# Reading a binding site on an oyster C1q domain

One aspartate stands out on this site, the only acidic side chain on a stretch of β-sheet and loops otherwise rich in aliphatic and aromatic residues. It belongs to a C1q domain-containing protein from oysters (Ostreidae), our target. Every structure and binding outcome here is predicted by computer, and none is measured.

Target sequence: MKGELTDLSKGIGFTATVSSTSSTWNSGTLVFNVVITNVGNGYNPSTGVFTAPTAGKYVFFVNVQAYSTQTIYVDVVLNGVTKVRTMAYSYSGSDEHDSGPNLAVLTVQKEDKVWVKHYSGTGYYTNGPLTTFSGFLI

Starting binder: MKEEIQKKLYALAAKMNEIQDKVQKGLEEAIKKGDKKKLKKFKKKQKIVMIIFIIIIILLSALSRLN

The predicted pose of the binder on its target:
Amino acid sequence: MKGELTDLSKGIGFTATVSSTSSTWNSGTLVFNVVITNVGNGYNPSTGVFTAPTAGKYVFFVNVQAYSTQTIYVDVVLNGVTKVRTMAYSYSGSDEHDSGPNLAVLTVQKEDKVWVKHYSGTGYYTNGPLTTFSGFLI
Amino acid sequence: MKEEIQKKLYALAAKMNEIQDKVQKGLEEAIKKGDKKKLKKFKKKQKIVMIIFIIIIILLSALSRLN
């Protein structure tokens, strides 16, 4: 409904994570298929792509989790152009896990697309909020 | 004056992105060399940068509500 869309400026934002049935990630786009919140309906959990419902300054946050000798590097991209990268790396031995958070404040136009792209490595991730992708309009 | 403060905070956020990129490159180098000491150093820097970013975001959010 148009009226519901006109209230989007009060809470546009999403948080998504990955399901426990995913064991490895090997595609170009990391699809965070478990939606925690999706106000403004800009995030598509089938594609992993956020399409901005309105122009503005947005915060985007990504965290990836690595466990036991795993490495994962990912990029947050705007229209395919890398803006920030993060990684997680867990050494063998006494280290059990590592988190790789990063964020960016980006100027985004209406209909711009933001997603998380695989850069290197094959990560191990778990169900729930350990490997997450979020964004919101300031 | 509100608009001037917002402008400075966005510029600071952009500067923090630049610093985060350098921290990220330090992390990548430490992993490549297997240098656990350097890795721990840059993870600490990453936390500090993230805290500063969060403070900037809180200030920007507060200012956007003052109208």

The binder has 67 residues in two helices. Each mutant is made from the current lead, initially this starting design, and compared with it.

## 1. N17→I/Q20→H

Is N17→I/Q20→H a better binder than the current lead? No, it is predicted to be far poorer. On the first helix, N17 only grazes target L103, A104 and V105, while Q20 hydrogen-bonds to target N102. With both amides replaced, the binder finds no reliable placement. Losing that bond may matter, but we cannot separate the two substitutions.

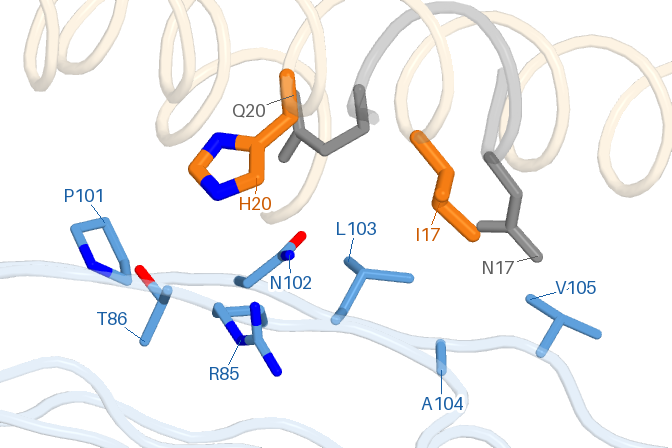
N17→I/Q20→H near target N102, L103 and V105, with old side chains gray, new ones orange and target residues blue. Each close-up shows one of several predicted models, with close polar atoms joined by dashes; some don't hold up in repeat predictions, and the text doesn't count them.

## 2. M50→F

True or false: M50→F changes binding very little. False; predicted binding deteriorates. Both side chains reach from the second helix to target F61, P101, N102 and L103, so the contacts alone do not explain it. Perhaps flexible methionine follows this surface better than a rigid ring.

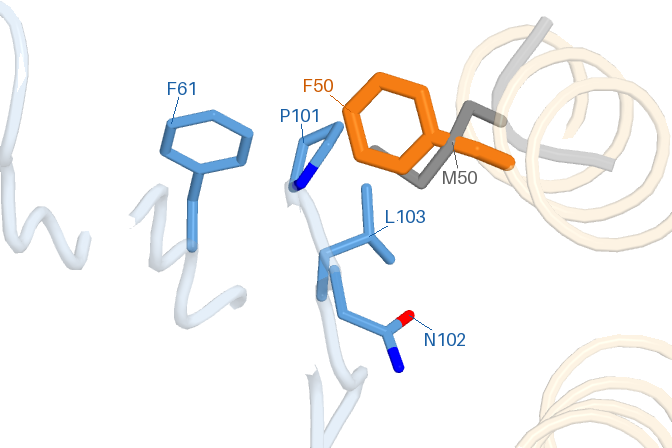
M50→F beside target F61, P101, N102 and L103.

## 3. Q24→R/K44→R

Does Q24→R/K44→R hold the target more tightly? Seemingly yes, in the model, and it becomes the current lead. Q24 rests on target R85, whereas the longer arginine also covers target T86 and M87, despite the nearby like charge. Binder E28 gains a hydrogen bond to target Y73. Position 44 has no lasting contact either way, so position 24 is the likelier cause, though neither substitution is tested alone.

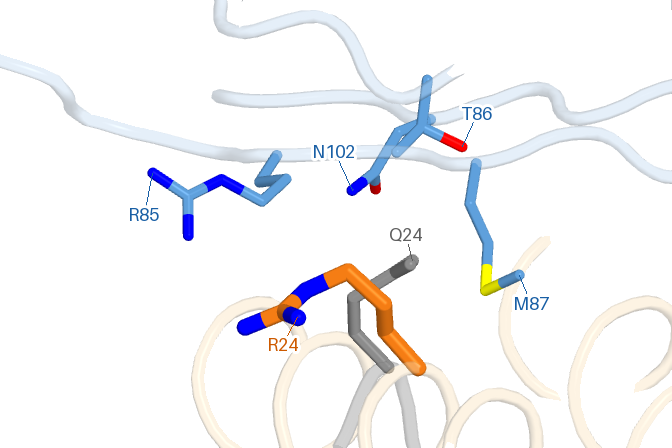
Q24→R beside target R85, T86 and M87.

## 4. S64→Y

Would S64→Y make a better binder? No, the prediction is poorer. Near the end of the second helix, serine already touches target I138, and tyrosine finds no further partner. Its bulk apparently buys nothing at this edge.

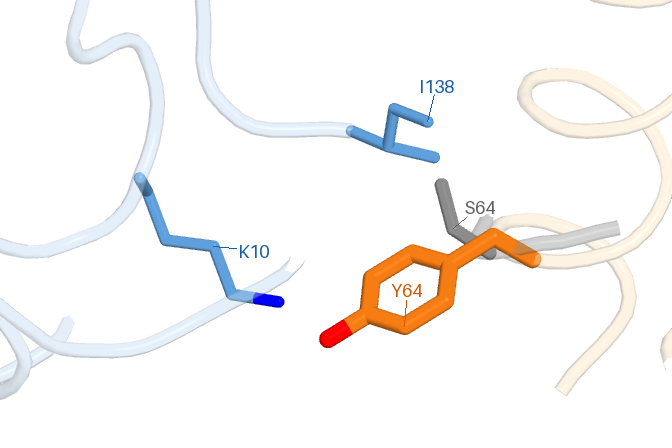
S64→Y near target K10 and I138.

## 5. S61→V

True or false: S61→V leaves binding much as it is. False; computed binding improves, and we carry this mutant forward. Serine only brushes target F136 and I138, while valine settles against F136, plausibly because a nonpolar side chain suits that ring. Binder I57 gives up its own contact with F136, and binder N17 gains one with target V84.

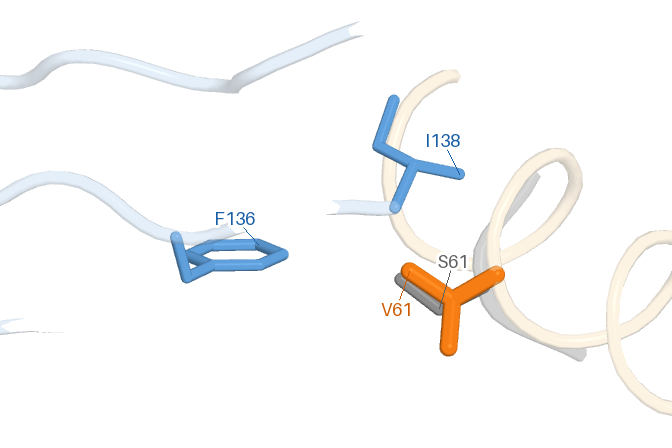
S61→V beside target F136 and I138.

## 6. I57→L

Does I57→L tighten the grip? Seemingly not; the modelled grip loosens. Isoleucine lies against target V59, L103 and V105, and leucine keeps V59 and L103 but misses V105. The two are isomers, so this hydrophobic patch appears sensitive to where the side chain branches.

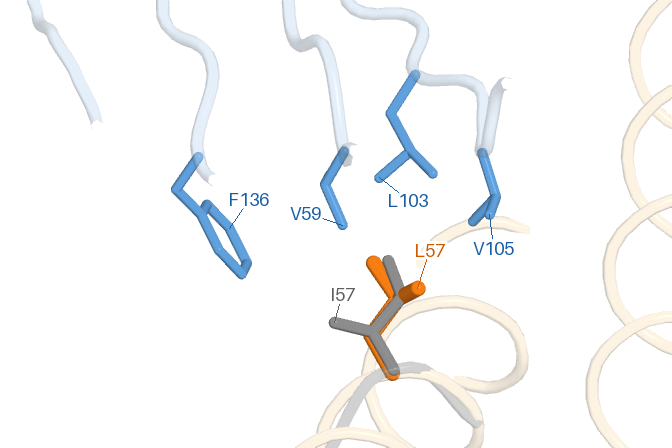
I57→L among target V59, L103, V105 and F136.

## 7. I31→P

Is the I31→P version the better binder? No, it is expected to be much poorer. Proline still meets target Y89, as isoleucine does, but it lacks a backbone NH and probably distorts the end of the first helix. Consistent with that, binder R24 loses target T86 and M87.

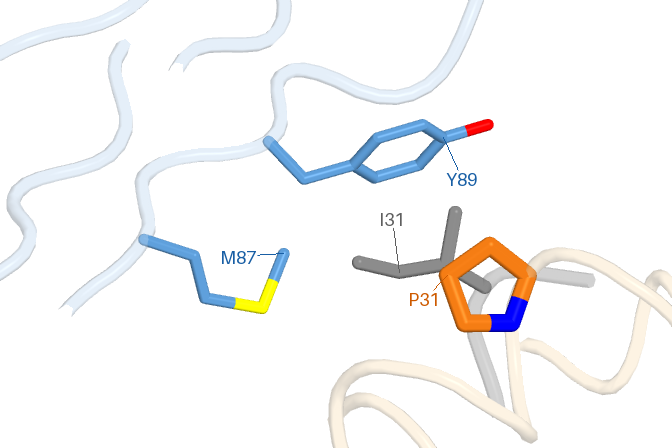
I31→P near target M87 and Y89.

## 8. Q46→R

True or false: Q46→R makes little difference. False; predicted binding improves, giving us a new current lead. Glutamine scarcely reaches target P101. Arginine forms a salt bridge with the site's aspartate, D98, and hydrogen-bonds to the backbone of target M87 and S99. Its length and charged, hydrogen-donating tip seem well matched to this spot, even though binder Q20 loses its bond to target N102.

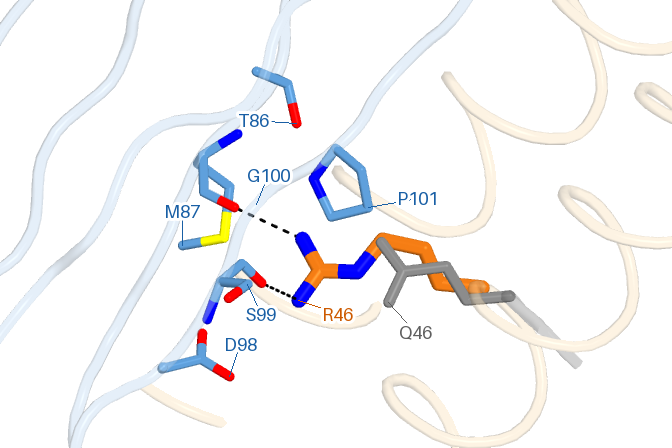
Q46→R among target M87, D98, S99 and P101.

## 9. Y10→F/G34→P

Does Y10→F/G34→P hold on more firmly? Seemingly not; the computed grip stays similar, and we keep the current lead. Phenylalanine covers target K57 and V105 just as tyrosine does, suggesting the hydroxyl is dispensable. In the loop between the helices, proline forfeits the backbone hydrogen bond from G34 to target Y91, at no evident cost to the pair.

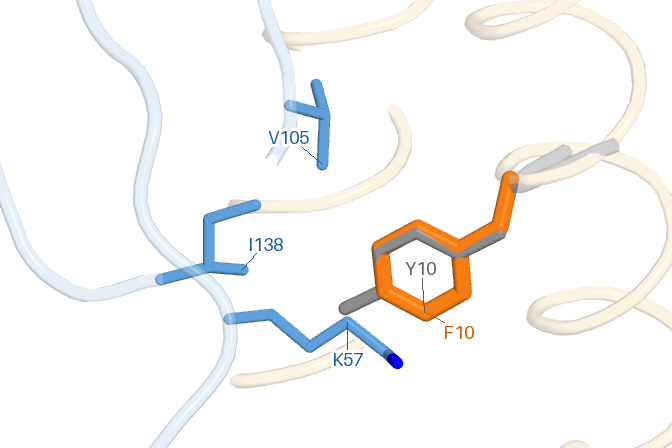
Y10→F beside target K57 and V105.

## 10. I31→M/M50→K

Do we get a better binder with I31→M/M50→K? No, a far poorer one is predicted. Position 31 keeps target Y89, but lysine at 50 retains only P101 of methionine's target partners, abandoning N102 and L103. Binder K43 also loses its salt bridge to target D98. A charge on this largely nonpolar patch is the natural suspect, although the pairing leaves that unproven.

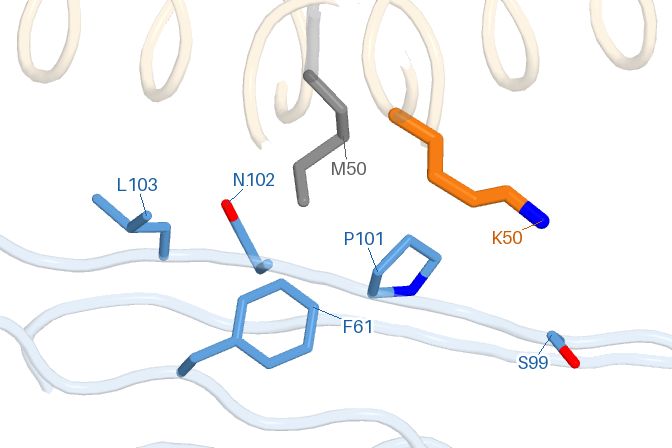
M50→K near target F61, P101, N102 and L103.

## 11. M16→N

True or false: M16→N hardly affects binding. False; modelled binding deteriorates sharply. Methionine has no persistent target contact, and asparagine adds a hydrogen bond to target N102. Yet binder N17 loses target V84 and its bond to the L103 backbone, and binder F53 leaves L103 too. Methionine may support the helices' arrangement, which a new hydrogen bond cannot make up for.

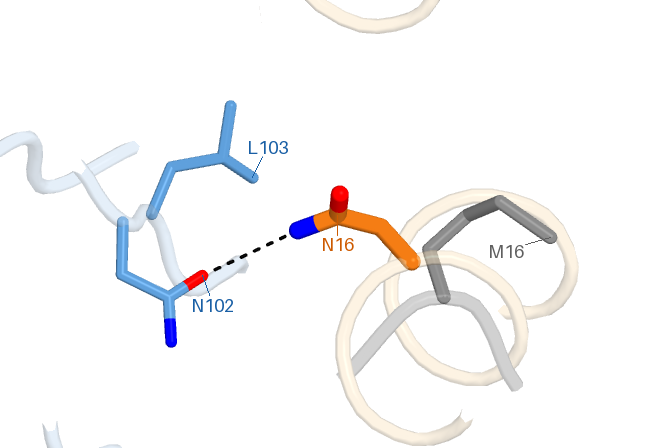
M16→N near target N102 and L103.

## 12. R24→E

Is the hold any tighter with R24→E? Seemingly not; it is predicted to loosen greatly. Glutamate removes the like-charge pairing with target R85 and still touches it, but forms no salt bridge and trades target M87 for T86. Meanwhile, binder R46 loses its salt bridge to target D98. Arginine's reach may count for more here than simple charge matching.

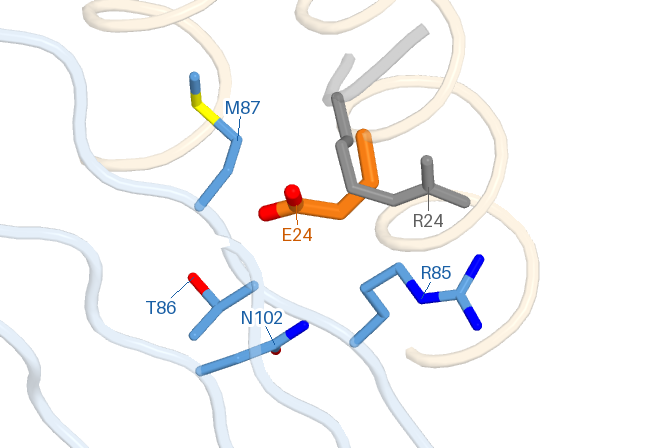
R24→E beside target R85, T86 and M87.

## 13. A13→L

Does A13→L give a better binder? No, it is computed to be much poorer. Both residues touch target V105, but with leucine, binder N17 loses target V84 and distant binder S64 loses target I138. The larger side chain probably wedges the binder away from the sheet.

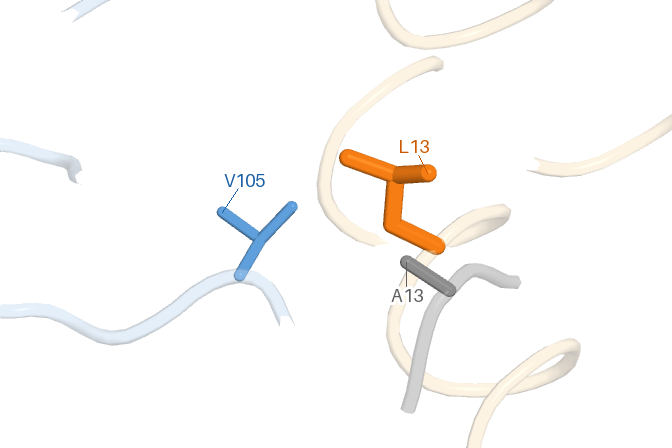
A13→L against target V105.

## 14. K36→R

True or false: K36→R changes binding very little. True, by prediction, so the current lead stays. Lysine lies against target Y91 at the start of the second helix, and arginine does likewise while adding a hydrogen bond. At this probably exposed edge, the bond may offer little over bonding to water.

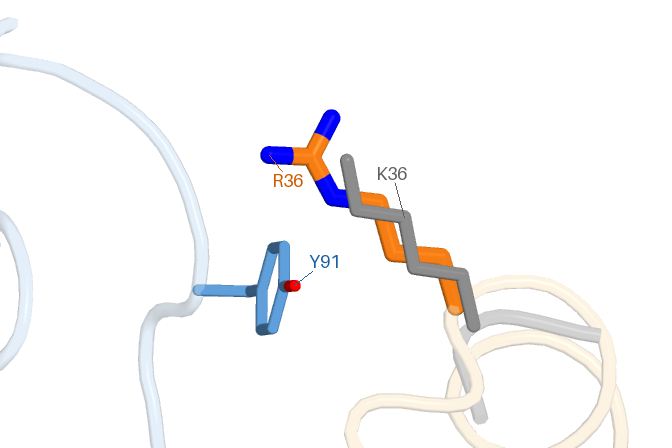
K36→R beside target Y91.

## 15. I31→L/R46→D

Does I31→L/R46→D grip more tightly? Seemingly not; the expected grip is far weaker. Leucine keeps target Y89 and adds T71. Aspartate at 46, however, loses arginine's salt bridge and backbone bonds and finds no stable partner. Being short and sharing the charge of target D98, it is the likelier culprit, though it is not tested alone.

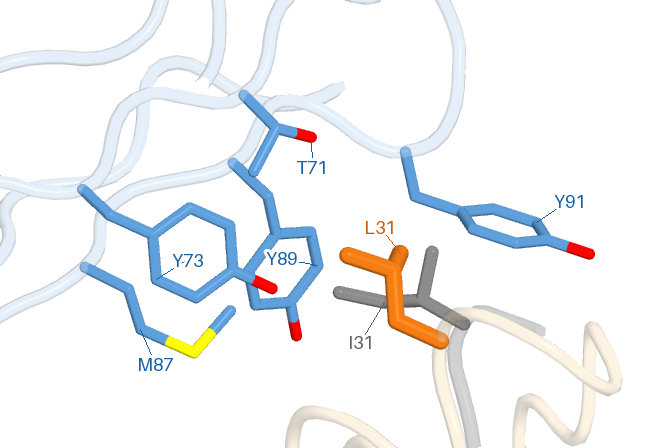
I31→L near target T71, M87 and Y89.

## 16. F53→L

Is F53→L an improvement as a binder? No, the two are predicted to be on par, and we keep phenylalanine. The ring spans target L103 and V105, whereas leucine touches only L103. A smaller hydrophobic residue seems sufficient, perhaps helped by new contacts from binder N17 to target A104 and binder I31 to target M87.

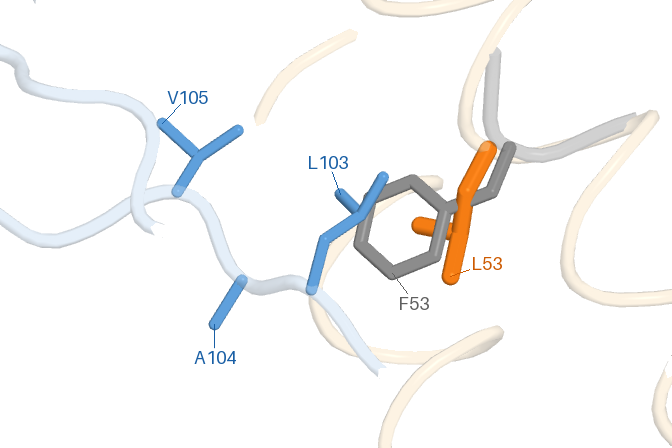
F53→L beside target L103, A104 and V105.

## 17. N67→S

True or false: N67→S has little effect on binding. True in the model, and the current lead is unchanged. Neither side chain at the binder's last position engages the target consistently. Binder Q20 regains its bond to target N102, with no evident benefit.

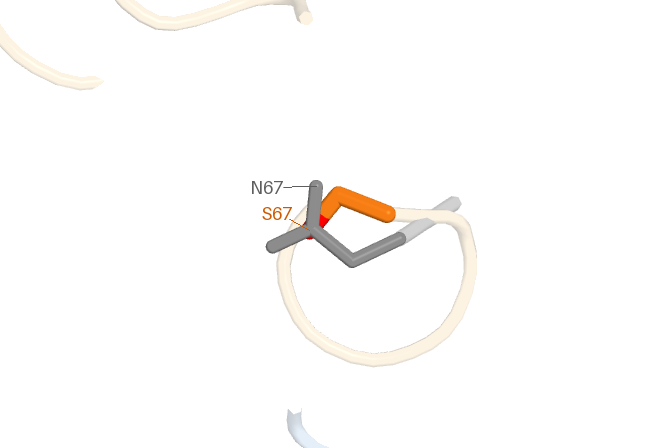
N67→S, with no target residue close enough to draw.

## What this target wants from a binder

The best design is mutant 8, carrying Q24→R/K44→R/Q46→R/S61→V. It is predicted to bind far better than the starting design, with a confidently modelled interface.

Final binder: MKEEIQKKLYALAAKMNEIQDKVRKGLEEAIKKGDKKKLKKFKRKRKIVMIIFIIIIILLVALSRLN

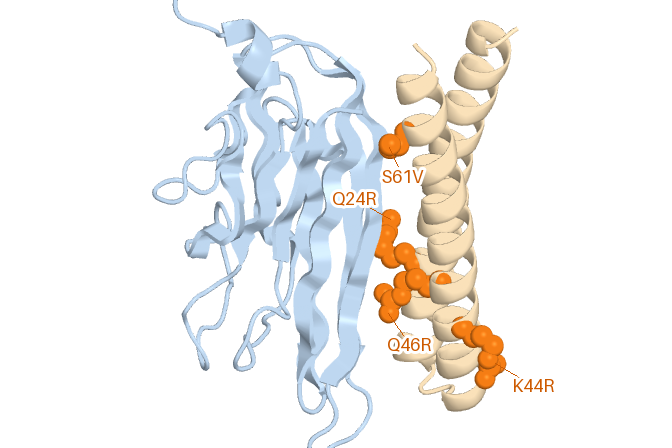
The final complex, with the target pale blue, the binder pale orange and the substituted side chains as orange spheres.

The predictions favor a hydrophobic second helix lying along the target's sheet. That means flexible methionine at binder position 50 over target P101 to L103, phenylalanine or leucine at 53, isoleucine at 57 on target V59, L103 and V105, and valine at 61 against target F136. Farther up that helix, they favor positive charge facing target D98, supplied by binder K43 and R46, with the arginine also bonding to the target backbone.

On the first helix, they favor an aromatic ring at 10, small alanine at 13, and arginine at 24 across target R85 and M87. Binder M16 and N17 are worth keeping, as is I31 against target Y89. Positions 36 and 67 tolerate the conservative substitutions tried.

The predictions argue against extra bulk at 13 or 64, a ring at 50, proline at 31 and glutamate at 24, and less directly against lysine at 50 and aspartate at 46. They also warn against valuing a new hydrogen bond that comes at the expense of the surrounding packing.